User: The target is a DUF2288 domain-containing protein, with this sequence: MTDHTSTLYAKLIGETAIIEWKALERFWAKGDLIWVAPGLDLIEVASAFAQNQSETVAKWRSDGTVVPVPVDIATSLQARDPEIWAVVVSPFILIQEKTSQMH

The starting minibinder is: SIRREMHLPAAKNLIKRARKAYENGASRKELEGFALALELKIEETKDEDDEEVKKAVKRMKKMKKELEEFLAN

In silico complex, binder last:
Amino acid sequence: MTDHTSTLYAKLIGETAIIEWKALERFWAKGDLIWVAPGLDLIEVASAFAQNQSETVAKWRSDGTVVPVPVDIATSLQARDPEIWAVVVSPFILIQEKTSQMH
Amino acid sequence: SIRREMHLPAAKNLIKRARKAYENGASRKELEGFALALELKIEETKDEDDEEVKKAVKRMKKMKKELEEFLAN
């Protein structure tokens, strides 16, 4: 039993980038973008996706905290053009607006 | 294809985060985590033909070496 959690976190860290909305637009149009609410740990959410933790993901979806990017959020991101954390967990891209307190 | 398009931004972000952690005196366990992340990303990107990706690979190799030399002490 190797330490799969350490390797998974290292992989997810390496799949994480700061990116602008313009680079993400086409993936939103395709339905590939997942919005992650402020206050959640983006890497923890990405880990749950990568490990196929369907019940946890379903709970976040029902709570409205991890959802396909809604139109109103996409419009806000386009207008404000903030820095966005993005992590690829194929076939999805999970995004979260960057804040100064994000760890 | 999205994975390929993300190679450069992800590599740049990883280098920046690893250097910041090293300069801020992060724990040995955290620095080992960055060294592993660098190793995995280098392996994923080492054969890319894009010149900017090649430059990022060289920078990742340098950062990984710096971490490994620190961790060896």

Model: All structures and effects on binding described here are computed predictions, not measurements.

User: Would the binder's M6Y mutant be preferred over the starting design for engaging the target?

Model: No, the starting design is predicted to bind far better. M6, in the binder's first helix, rests against target V88. With tyrosine there, the binder cannot be placed reliably, so there are no new contacts to explain the loss.

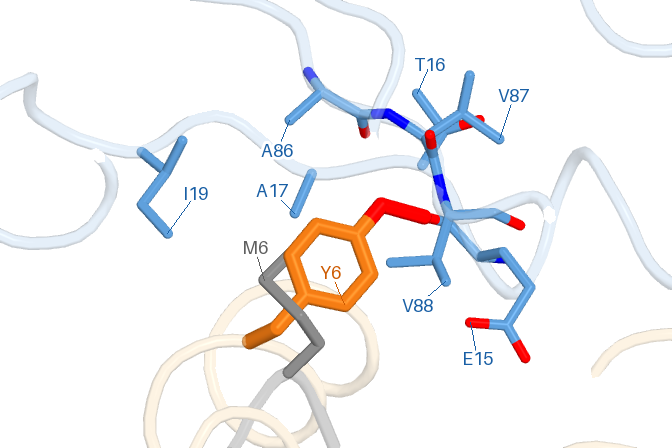
M6Y near target A17, I19 and V88, with the old side chain gray, the new one orange and target residues blue. Each close-up shows one of several predicted models, with close polar atoms joined by dashes; the description keeps to bonds found in a majority of the models.

User: Compared with the starting design, does M6E improve binding?

Model: No, predicted binding declines sharply. The methionine that touches target V88 becomes a charged glutamate, and no dependable binding arrangement emerges. A plausible reason is the cost of stripping water from a carboxylate beside a nonpolar surface.

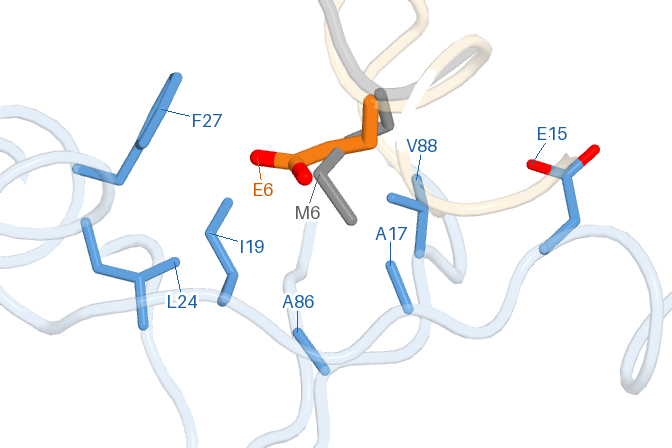
M6E laid onto the starting design's pose, near target I19, F27 and V88.

User: Is M6F a gain or a loss for binding?

Model: Seemingly neither; the prediction is a wash. Phenylalanine keeps the contact with target V88 and also reaches target A17, I19 and A86, but touching more residues brings no advantage. Since a ring is tolerated, tyrosine's difficulty may lie in its hydroxyl. The starting sequence remains the working design.

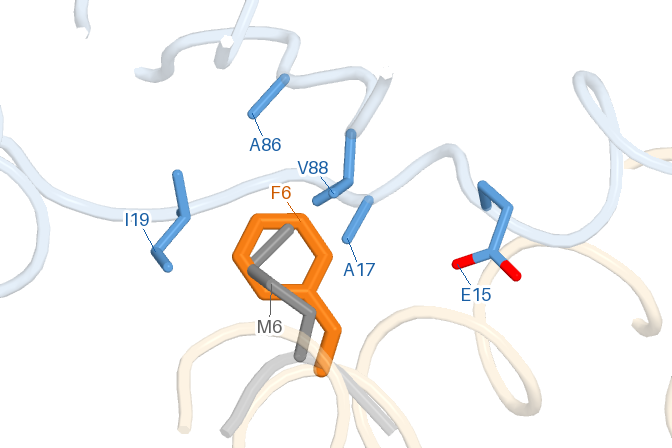
M6F with target A17, I19, A86 and V88.

User: N13S: good idea or bad idea for binding?

Model: Good idea, predicted affinity rises greatly. In the binder's first helix, N13 lies against target A17 and hydrogen-bonds to the backbone of target T16. Serine keeps only the A17 contact. Elsewhere, binder M6 gains target I19 and I93, and binder E5 gains target F27, while binder I2 leaves target V88 and binder K41 loses its hydrogen bond to target G14. The smaller side chain may let the helix settle better against the nonpolar patch. N13S enters the working design.

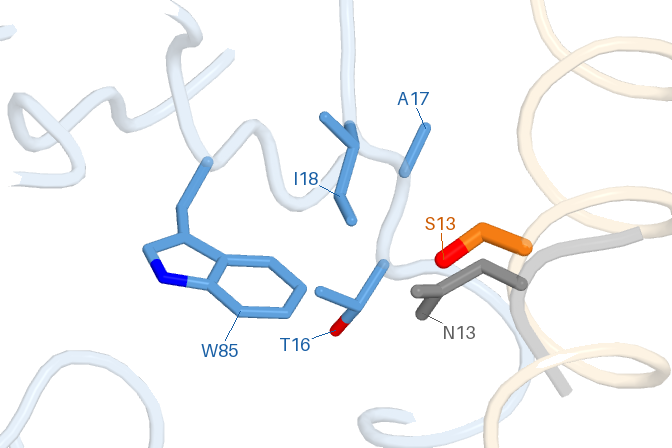
N13S with target T16, A17, I18 and W85.

User: Would the E5A mutant be preferred over this working design?

Model: No, neither is predicted to bind better. Binder E5 forms a salt bridge with target R26 and leans on target F27. Alanine hardly reaches either, and binder M6 loses touch with target I93. The salt bridge apparently adds little, as is common for charge pairs that compete with water. E5 stays.

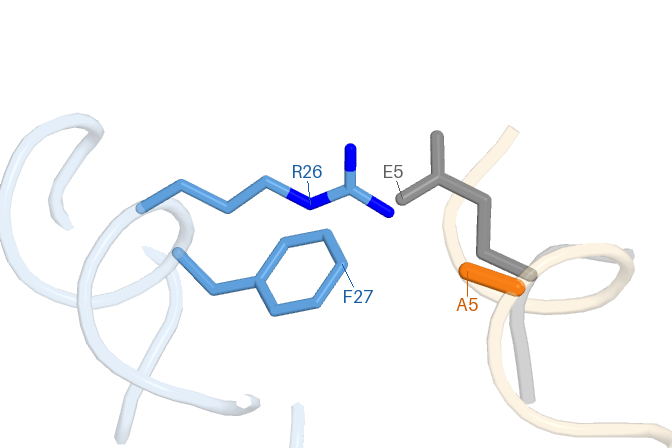
E5A with target R26 and F27.

User: Does R3E improve binding over the working design?

Model: Yes, modelled binding improves. Near the start of the first helix, binder R3 pairs with target E15 and touches target V88, but also sits near the positive charge of target K11. Glutamate trades all this for a hydrogen bond to target S90, and binder I2 regains target V88. Relief of repulsion and the new bond may both contribute. R3E is carried forward.

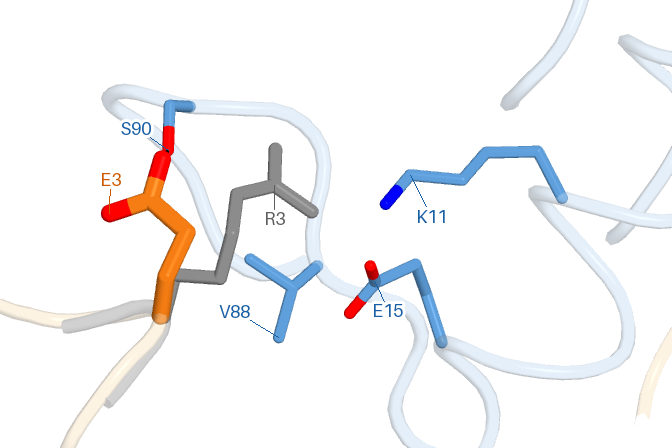
R3E with target K11, E15, V88 and S90.

User: Is the binder mutation A10T a gain or a loss?

Model: A gain, according to the prediction. This first-helix alanine touches target E15, and threonine extends the contact to target T16. Binder M6 also picks up target F27, while binder S13 and K41 hydrogen-bond to the backbones of target I18 and G14, respectively. A slightly larger side chain seems to make the whole fit snugger. A10T joins the working design.

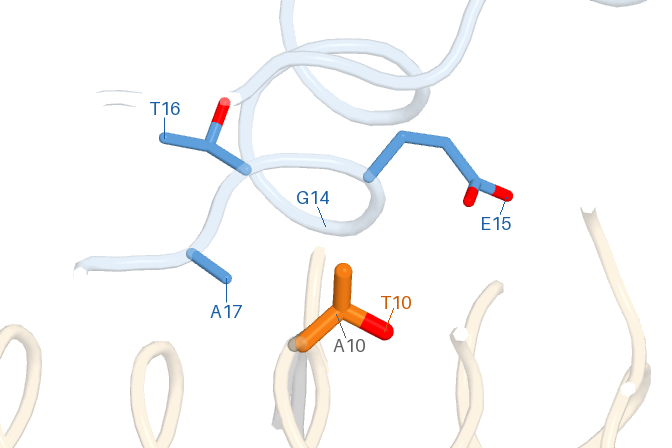
A10T with target G14, E15, T16 and A17.

User: L14R: good idea or bad idea?

Model: Bad idea; predicted binding drops steeply. L14, on the binder's first helix, lies against target G14, whereas the arginine mutant has no trustworthy placement. Glycine lets a partner come very close, which may leave little room for a long, charged side chain. L14 stays.

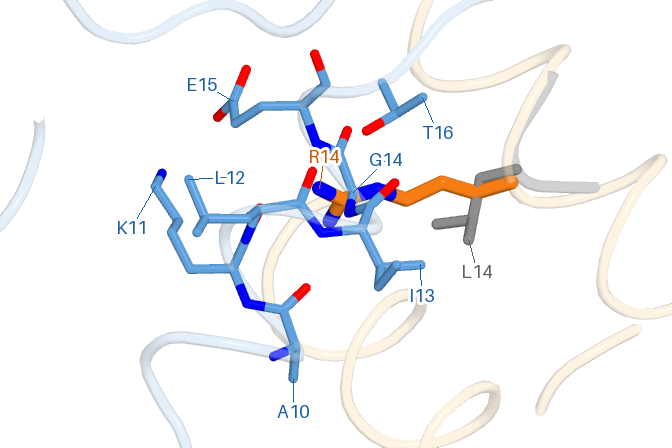
L14R laid onto the working design's pose, near target I13, G14 and E15.

User: Would K41Y be preferred for engaging the target?

Model: No, the working design is expected to bind far better. K41, in the binder's second helix, rests on target G14, hydrogen-bonds to its backbone and forms a salt bridge with target E15. Tyrosine merely lies against E15. Binder T10 also loses target T16, and binder F34 loses target I13. The ring apparently cannot replace lysine's polar interactions.

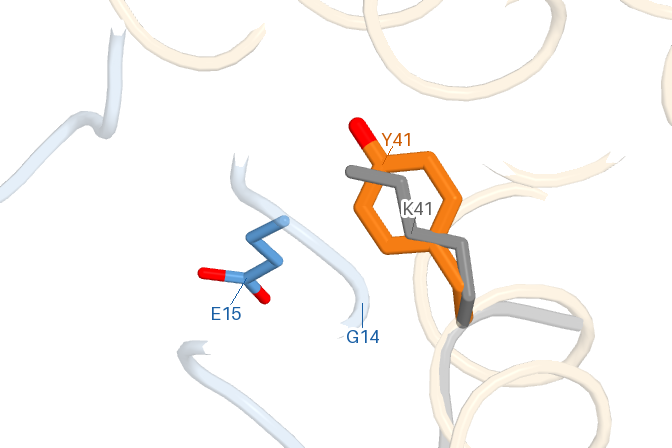
K41Y with target G14 and E15.

User: With N13S, R3E and A10T in place, does M6Y improve binding?

Model: No, computed binding declines heavily. Here tyrosine keeps methionine's contacts with target I19, F27, V88 and I93 and adds a hydrogen bond to the backbone of target A23. Around it, binder E3 gains target V88, binder S13 switches its backbone partner from target I18 to T16, and binder I2 and E5 lose target D32 and F27, respectively. Accommodating the hydroxyl may shift the helix, though these contacts do not clearly explain so large a loss.

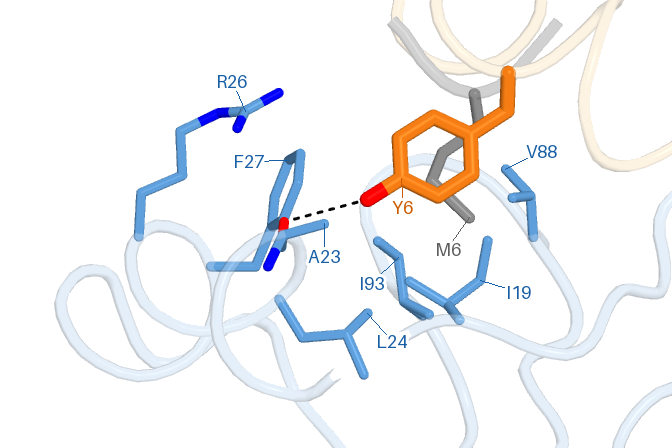
M6Y with target I19, A23, F27, V88 and I93.

User: Is M6R a gain or a loss?

Model: Seemingly a large loss in predicted binding. Methionine sits among target I19, F27, V88 and I93, and arginine yields no reliable complex. Together with M6E, this suggests that the patch rejects charge of either sign. M6 stays.

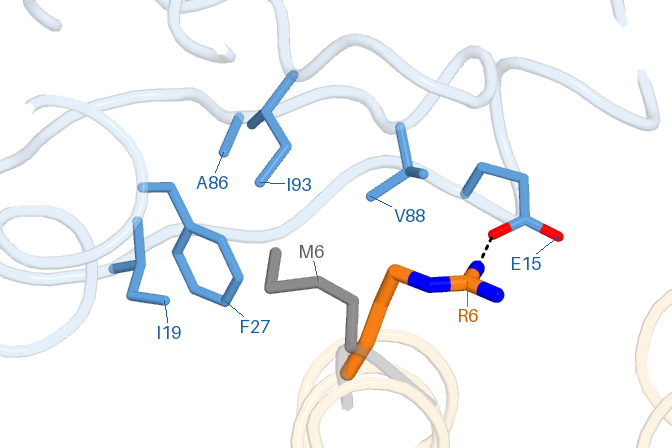
M6R with target I19, F27, V88 and I93.

User: T10H: good idea or bad idea?

Model: Bad idea; modelled binding falls a long way. Binder T10 fits against target E15 and T16, but with histidine the binder's position becomes uncertain. The site probably has room for the step from alanine to threonine, but not for a ring.

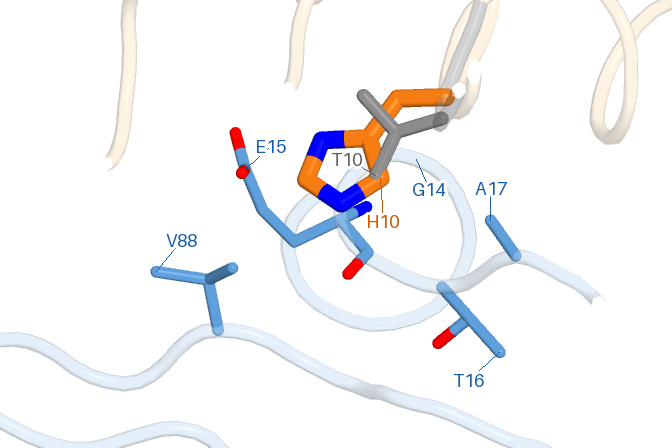
T10H with target E15, T16 and A17.

User: Would the A37M mutant be preferred over the working design?

Model: No, the working design is predicted to bind much better. A37, on the binder's second helix, nestles against target A10 and I13. The methionine mutant finds no convincing placement, perhaps because its longer side chain holds the helices of binder and target apart.

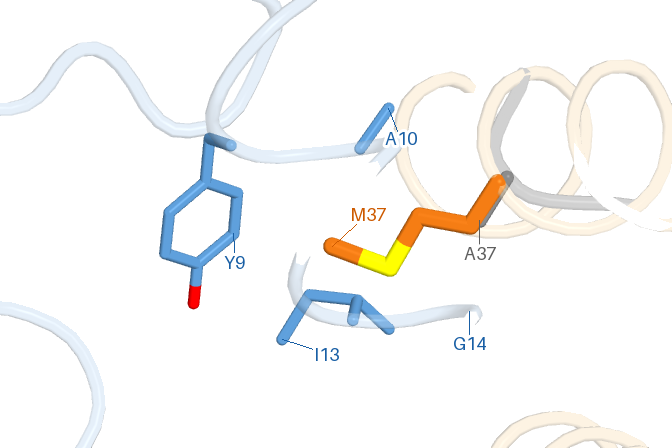
A37M laid onto the working design's pose, near target Y9, A10, I13 and G14.

User: Does E5Q improve binding?

Model: No, predicted binding is on a par. Glutamine replaces the salt bridge to target R26 with a hydrogen bond and still touches target F27. Like E5A, it suggests that this position does not need a charge. The working design keeps E5.

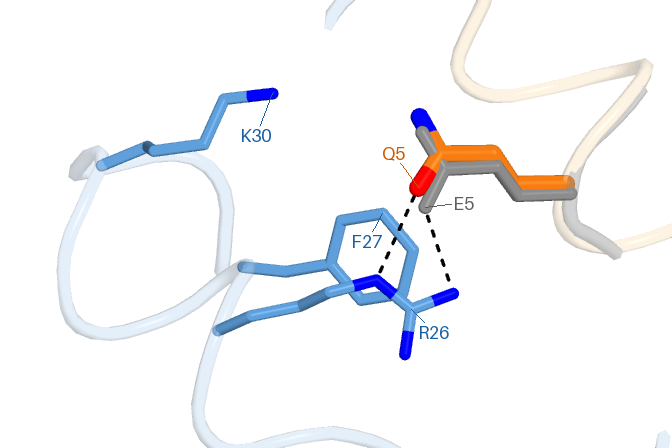
E5Q with target R26, F27 and K30.

User: Is K41N a gain or a loss?

Model: A large loss, by the prediction. Asparagine preserves the hydrogen bond to the backbone of target G14, but gives up lysine's packing there and its salt bridge with target E15. Binder T10 also slips off target T16. The backbone bond alone appears insufficient.

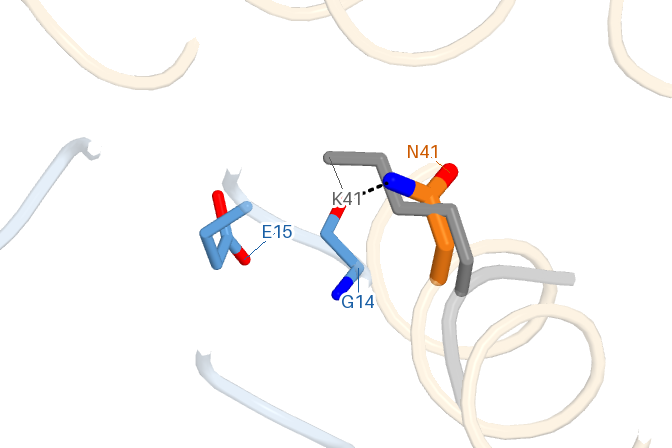
K41N with target G14 and E15.

User: K41R: good idea or bad idea?

Model: Bad idea; expected binding drops sharply. Arginine keeps the salt bridge with target E15 but loses both the packing and the hydrogen bond at target G14. Binder L14 and F34 also lose target G14 and I13, respectively. Charge alone seems insufficient too, and arginine's broader tip may disturb the close fit nearby. K41 stays.

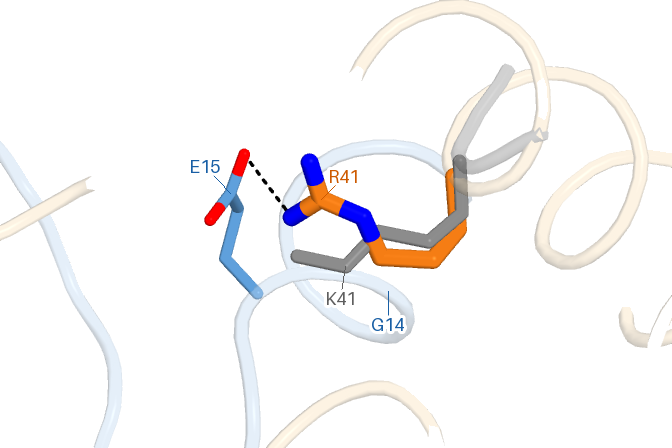
K41R with target G14 and E15.

User: Which design is best overall?

Model: The one carrying R3E, A10T and N13S, which is predicted to bind far better than the start, with a confidently modelled interface.

Its sequence is: SIEREMHLPTAKSLIKRARKAYENGASRKELEGFALALELKIEETKDEDDEEVKKAVKRMKKMKKELEEFLAN

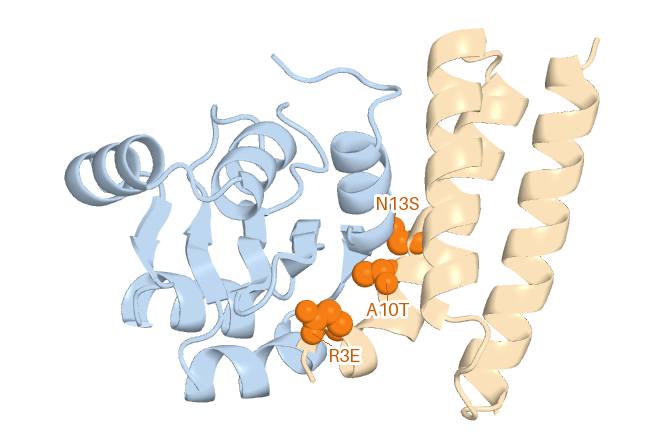
The whole final complex, with the target pale blue, the binder pale orange and the side chains changed by R3E, A10T and N13S as orange spheres.

User: What does this target want from a binder?

Model: The predictions favor nonpolar side chains from the first helix over target I19, F27, V88 and I93, a patch covered by binder I2, M6 and P9. Position 6 suits methionine and, in the starting design, tolerates phenylalanine. Along target residues 14 to 18, they favor a close fit, with threonine at binder position 10, serine at 13 and leucine at 14. Binder R17 adds hydrogen bonds to the target backbone, though it is untested by mutation. Binder position 3 does better with glutamate reaching target S90 than with arginine near target K11, while position 5 accepts glutamate, glutamine or alanine.

On the second helix, the predictions favor a small alanine at 37 and lysine at 41, the only residue tried there that engages both target G14 and E15. Binder F34, L36, L40 and E44, also untested, complete the contact with target A10, K11 and I13. The changes to avoid are tyrosine or charge at binder position 6, bulkier replacements such as T10H, L14R and A37M, and substitutes for K41, even arginine.